Designing a minibinder for a Suppressor of fused-like protein

The target is a Suppressor of fused-like domain-containing protein from Acinetobacter.

Target sequence: MKYTPEIQQICSVIVNTVISNDIFNDDCNLYYFEKENGTKRHQAVSTLRDDVNLHVIFSIPTNTRYIYITVSDGDANLIRQLFATLEDIEGHEQIGIGCVQLFDDTRLIENDVRGIILLPIITSDILNFLPTQLEINEVNYNFILVVFLSTKEYQQWETKGYDALIDYFIENEKDLVAFDLS

Starting binder sequence: SPYTPEEELKIKFRAVEMYYRRKAKTGELSPEEARRELREKIQELIEEARRKGLDELAEWFEEKKREA

Every structure and binding effect described here is inferred by computation, not observed.

What happens with glutamine in place of Arg14 and glycine in place of Lys25, both in the binder's first helix? Predicted binding is much weaker than for the template, the best design so far, which here is the starting one. Arg14 forms salt bridges with the target's Asp163 and Asp167, and Lys25 forms one with its Glu173. Both swaps remove a positive charge, and the variant cannot be placed reliably on the target. Their separate effects are unknown.

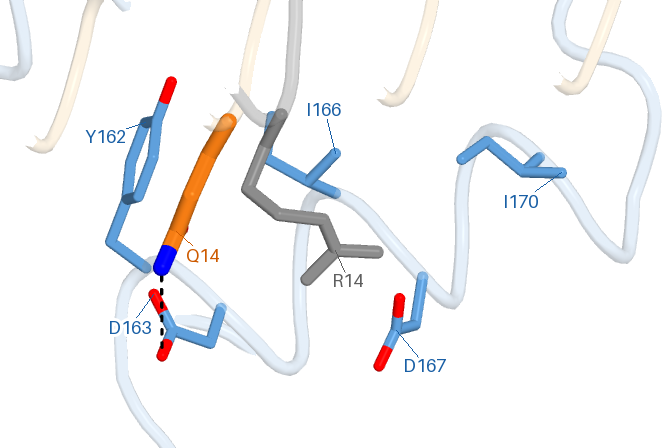
Glutamine in place of binder Arg14 near target Asp163, Ile166 and Asp167, with the old side chain gray, the new one orange and target residues blue. Each close-up shows one of several predicted models, with close polar atoms joined by dashes; the discussion ignores those that don't recur across predictions.

How does the binder fare with glutamate in place of Lys10 and alanine in place of Ile11? The pair is predicted to impair binding. Lys10 only grazes the target's Tyr162, while Ile11 rests against both that ring and Ile97. The variant's position is uncertain. Lost hydrophobic bulk is a plausible cause, but so is the charge reversal next to it.

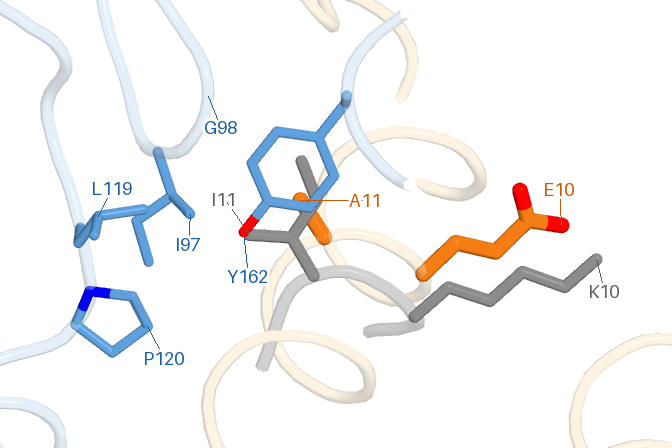
Alanine in place of binder Ile11 and glutamate in place of Lys10, with target Ile97, Pro120 and Tyr162.

What about glutamate in place of Ser1 and proline in place of Tyr19? This step is predicted to destabilize the complex severely. Ser1, at the binder's tip, hydrogen-bonds to the backbone of target Ile97. Tyr19 lies against the target's Ile122, Asp125 and Asn128, hydrogen-bonding to the last. No dependable binding arrangement emerges. Proline removes the ring and tends to disrupt helices, making it the likelier cause, though it is not tested alone.

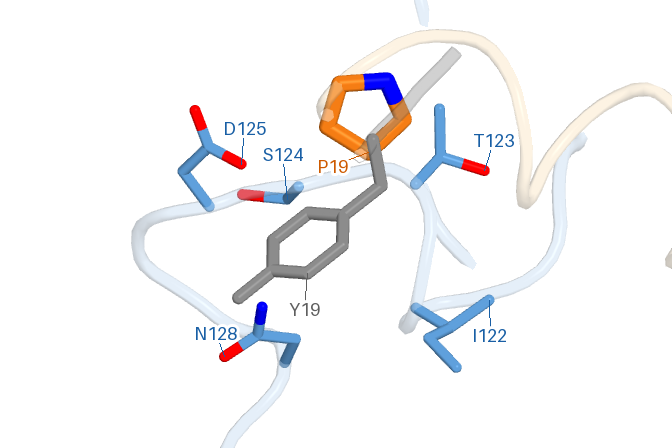
Proline in place of binder Tyr19, with target Ile122, Asp125 and Asn128.

What is the effect of methionine in place of Arg14, with nothing else changed? The variant is expected to be a far weaker binder, and it has no well-defined position on the target. Methionine is long and flexible, but it cannot reproduce arginine's salt bridges to target Asp163 and Asp167 or its hydrogen bond to the Asp163 backbone. Length alone appears insufficient at this acidic patch.

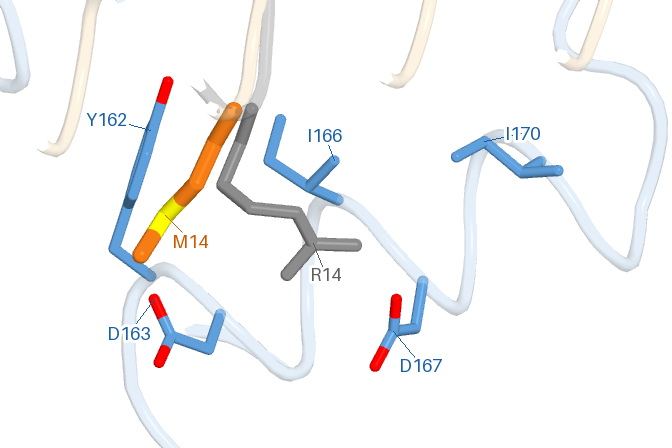
Methionine in place of binder Arg14, with target Asp163, Ile166 and Asp167.

Does aspartate in place of Glu7 make a difference? Predicted binding is essentially unchanged, and the template stays. Glu7, early in the first helix, just brushes the target's Tyr162. The shorter aspartate keeps the charge and makes no lasting contact, which suggests that the original touch contributes little.

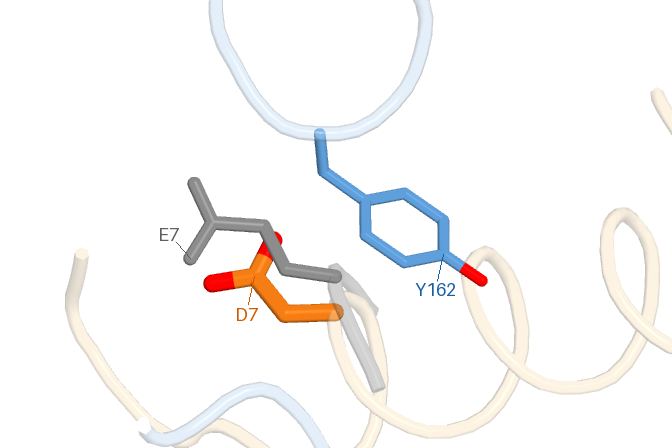
Aspartate in place of binder Glu7, with target Tyr162.

What follows from tyrosine in place of Arg14 together with phenylalanine in place of Tyr19? The design is inferior by the score. Position 14 loses the charge that pairs with the target's aspartates, and position 19 loses the hydroxyl available for bonding to target Asn128. The variant's placement is too uncertain to show what either new ring touches, and either swap could contribute.

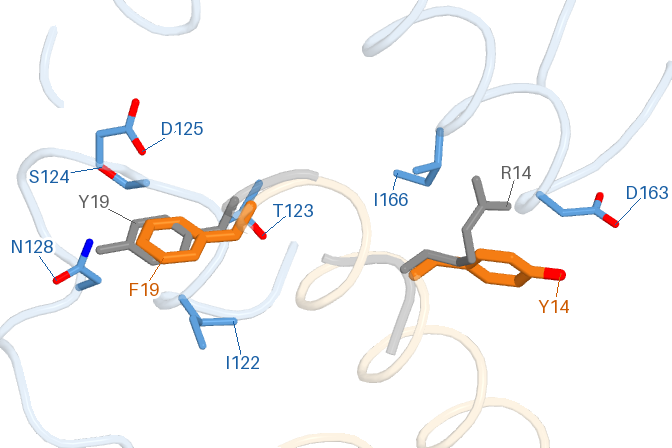
Tyrosine in place of binder Arg14 and phenylalanine in place of Tyr19, with target Asp125, Asn128, Asp163 and Ile166.

How does the complex respond to glutamate in place of Arg14? Predicted binding is far weaker. A side chain that pairs with target Asp163 and Asp167 becomes one that shares their negative charge, and the binder finds no convincing fit. Repulsion may add to the loss of the salt bridges, although neutral methionine shows that repulsion is not needed for a large predicted drop.

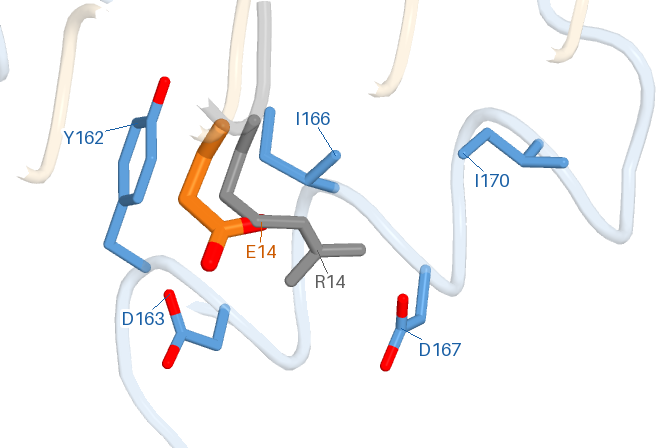
Glutamate in place of binder Arg14, with target Tyr162, Asp163 and Asp167.

What does isoleucine in place of Lys12 do? It is predicted to improve binding, and this design becomes the template. Lys12, in the first helix, lies against the target's Ile97 and Pro120, both nonpolar. Isoleucine keeps those partners, while neighboring binder Ile11 gains contact with target Gly98. A branched hydrocarbon probably suits this surface better than a flexible chain with a charged tip.

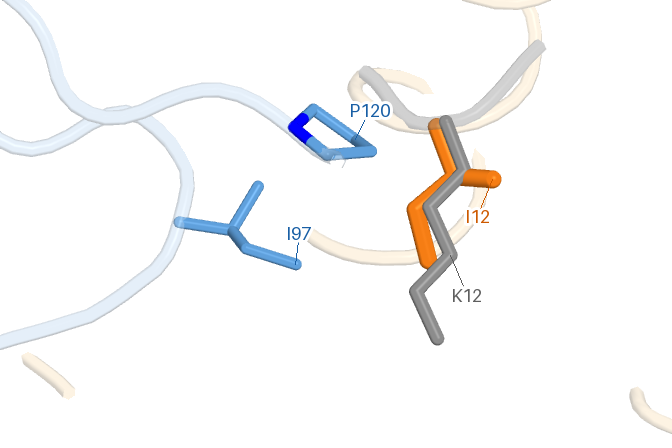
Isoleucine in place of binder Lys12, with target Ile97 and Pro120.

Where do glutamate in place of Ala15 and glutamine in place of Arg21 lead? They are predicted to impair binding sharply. Like alanine, Glu15 touches target Pro120, and it adds hydrogen bonds to Thr123 and Tyr162. But Gln21 loses arginine's contact with target Ile170, binder Tyr3 loses its hydrogen bond to target Gly98, and binder Ile11 loses interactions with Gly98 and Tyr162. A larger, charged residue at 15 may displace the helix, though the swap at 21 could also matter. New hydrogen bonds do not guarantee a better design.

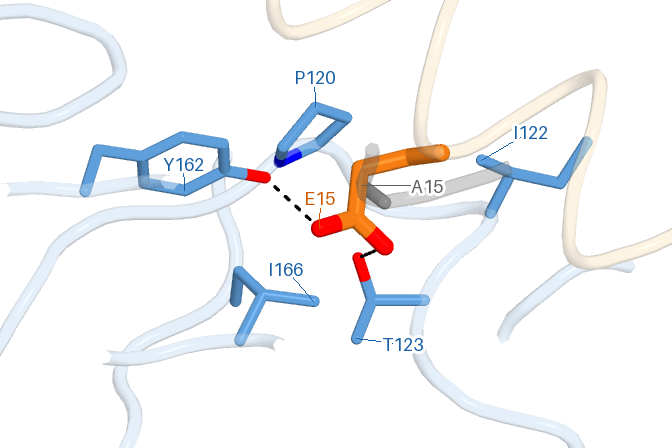
Glutamate in place of binder Ala15, with target Pro120, Thr123 and Tyr162.

What comes of proline in place of Arg21? The variant is expected to be a weaker binder. Arginine's contact with target Ile170 disappears, as do those of binder Val16 with target Ile122 and binder Lys25 with target Glu173. Losses on both sides of the swap suggest that proline distorts the helix, besides being too short to reach Ile170.

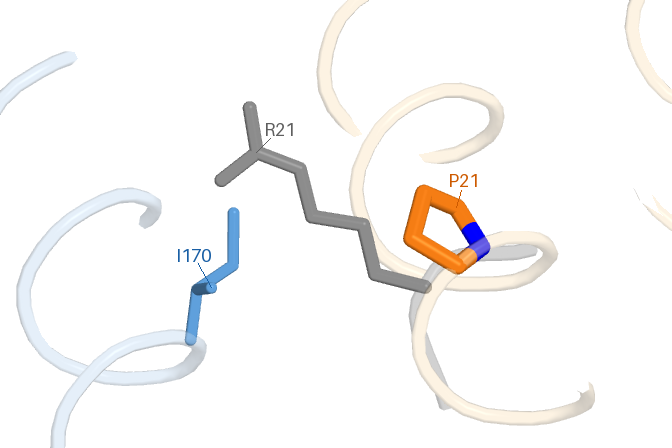
Proline in place of binder Arg21, with target Ile170.

And lysine in place of both Arg21 and Arg39? Predicted binding is stronger, so both swaps enter the template. Lys21 still leans on target Ile170, which glutamine and proline do not. Position 39, in the binder's second helix, has no persistent target contact with either side chain. The contacts do not explain the gain, and neither swap can be credited alone.

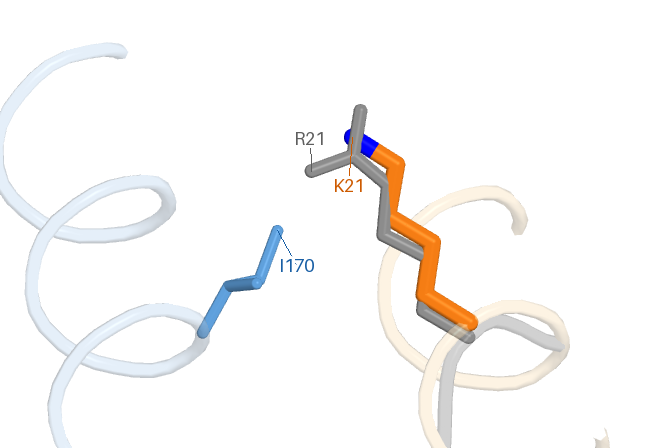
Lysine in place of binder Arg21, with target Ile170.

What changes with isoleucine in place of Pro2? The swap is predicted to destabilize the complex. In the binder's opening loop, Pro2 nestles against the target's Gln94 and Cys99. Isoleucine keeps only Gln94, and farther away binder Met18 loses contact with target Thr123. Proline's rigid ring may hold this loop in a shape that fits the target.

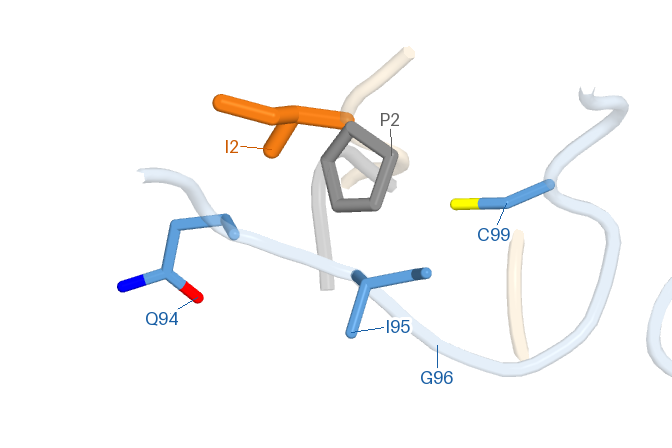
Isoleucine in place of binder Pro2, with target Gln94 and Cys99.

How do phenylalanine in place of Tyr3 and tyrosine in place of Ala15 work out? The result is far inferior by the score. Tyr3 touches target Ile97, Gly98 and Cys99 and hydrogen-bonds to the Gly98 backbone, whereas phenylalanine merely touches Gly98. Tyr15 trades alanine's contact with target Pro120 for Leu119, Thr123 and Ile166. Binder Ile11 and Arg14 also lose hydrogen bonds to target Tyr162 and Asp163, respectively. As with glutamate, crowding at 15 is plausible, but the hydroxyl missing from position 3 may matter too.

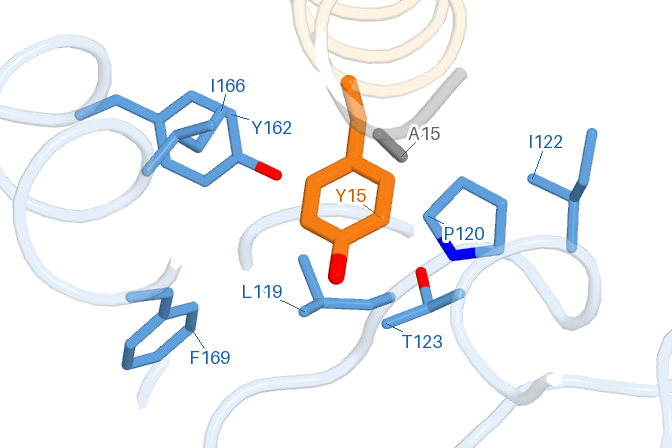
Tyrosine in place of binder Ala15, with target Leu119, Pro120, Thr123 and Ile166.

What results from tyrosine in place of Lys23? Predicted binding stays about level, and the swap is not kept. Lys23, late in the first helix, makes only glancing contact with target Asp125. Tyrosine settles against the target's Thr123 and Ser124, but binder Arg22 loses its salt bridge to Asp125. The gain and the loss may offset each other.

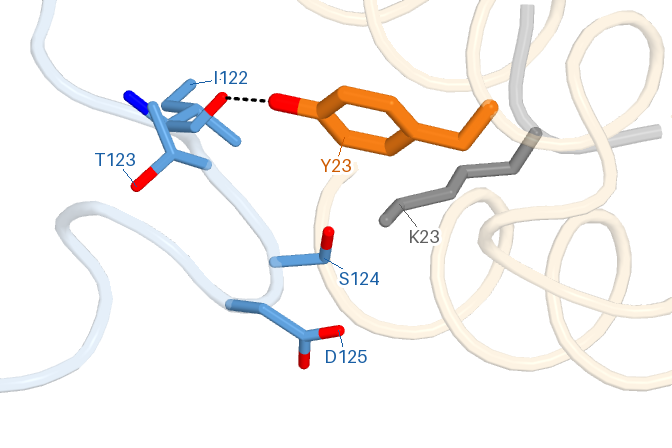
Tyrosine in place of binder Lys23, with target Thr123, Ser124 and Asp125.

Does glutamine in place of Lys52 matter? It has no appreciable predicted effect, so the template is unchanged. This position is in the binder's second helix, and neither side chain stays in contact with the target. Exchanging one polar residue for another away from the interface seems to be tolerated.

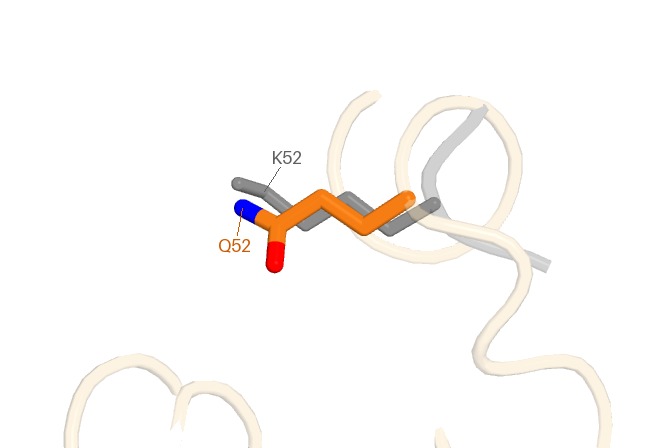
Glutamine in place of binder Lys52, with no target residue near enough to draw.

What does glutamate in place of Arg14 do in the current template? It is again predicted to impair binding severely. Here arginine lies along target Tyr162, Asp163 and Ile166 and keeps its salt bridges to Asp163 and Asp167. With glutamate, the binder cannot be positioned with any certainty. The swaps adopted since the earlier attempt apparently do not make up for reversing this charge.

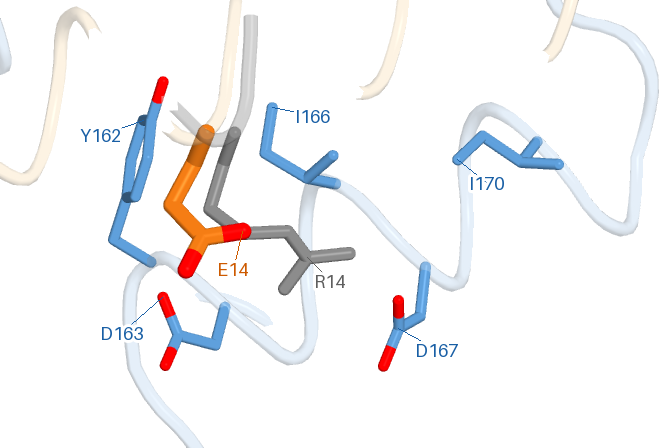
Glutamate in place of binder Arg14, with target Tyr162, Asp163, Ile166 and Asp167.

What happens with isoleucine in place of Arg22? Predicted binding is much stronger, and this becomes the template. Arg22 hydrogen-bonds to the backbone of target Thr123 and pairs with Asp125. Isoleucine instead lies against the target's Ile170 and Glu173. Binder Tyr19 gains a hydrogen bond to Asp125, and binder Lys25 gains one to the backbone of target Glu171, while the Ile11 contact with Gly98 and the Tyr19 contact with Ile122 are lost. Covering nonpolar Ile170 while Tyr19 engages Asp125 seems to be worth more than arginine's salt bridge.

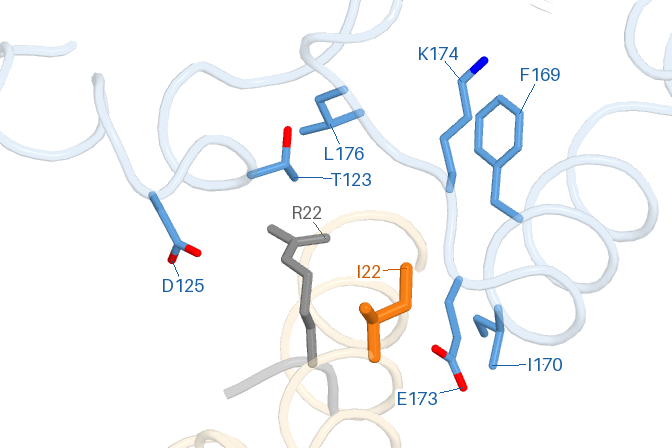
Isoleucine in place of binder Arg22, with target Thr123, Asp125, Ile170 and Glu173.

What about leucine in place of Tyr3 with tryptophan in place of Arg14? The variant is expected to be a much weaker binder. Leucine preserves the contact with target Gly98, and tryptophan still covers target Tyr162, Asp163 and Ile166, but arginine's salt bridges and hydrogen bond vanish. Binder Glu17 now sits near the like-charged Asp163. Binder Pro2 loses target Ile95 and Cys99, and binder Ile11 loses its hydrogen bond to Tyr162, despite some nonpolar contacts gained elsewhere. The missing charge fits the other results at 14, though leucine may share responsibility.

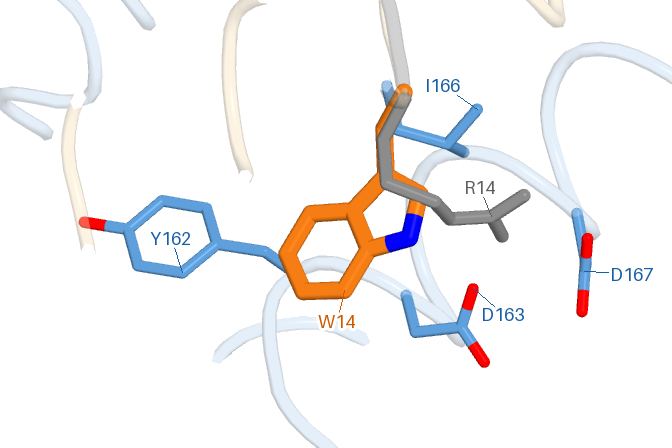
Tryptophan in place of binder Arg14, with target Tyr162, Asp163, Ile166 and Asp167.

The best design overall carries isoleucine in place of Lys12 and Arg22, and lysine in place of Arg21 and Arg39. Its predicted binding is far stronger than the starting design's, and its interface is modelled with confidence.

Final binder sequence: SPYTPEEELKIIFRAVEMYYKIKAKTGELSPEEARRELKEKIQELIEEARRKGLDELAEWFEEKKREA

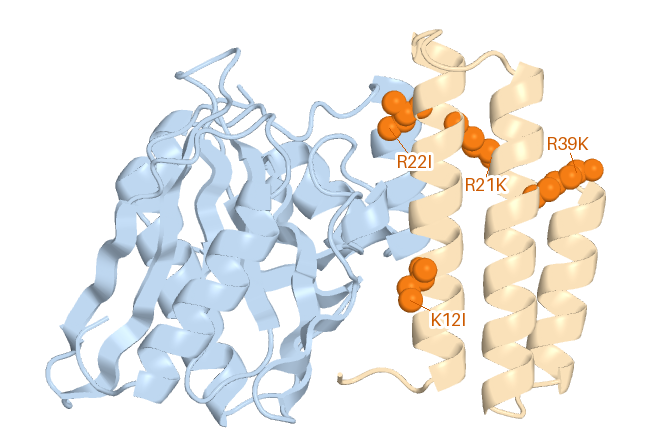
The whole final complex, with the target pale blue, the binder pale orange and side chains that differ from the start as orange spheres.

The predictions favor a binder whose first helix carries most of the interface, with arginine at 14 facing the target's Asp163 and Asp167. Every variant that replaces it has weaker predicted binding. Nonpolar side chains are favored at 12, against target Ile97 and Pro120, and at 22, against target Ile170, with isoleucine supported by a single swap at each. Proline is preferred to isoleucine at 2, beside target Gln94 and Cys99.

The evidence is less direct for a small residue at 15 over target Pro120, isoleucine at 11 against Ile97 and Tyr162, tyrosine at 3 by Gly98, and lysine at 21 along Ile170. The same holds for Tyr19 and Lys25, which in the final model hydrogen-bond to target Asp125 and to the backbone of Ile170 and Glu171, respectively. Binder Met18 covers the target's Thr123, Ile166, Phe169 and Ile170, but is never varied. Positions 7, 23 and 52 tolerate the swaps tried.

The predictions argue against neutral or acidic residues at 14 and proline within the binding helix and, more tentatively, against bulk or charge at 15. They favor charge where the target's helical aspartates can receive it and hydrocarbon where its surface is nonpolar, even when that costs a salt bridge.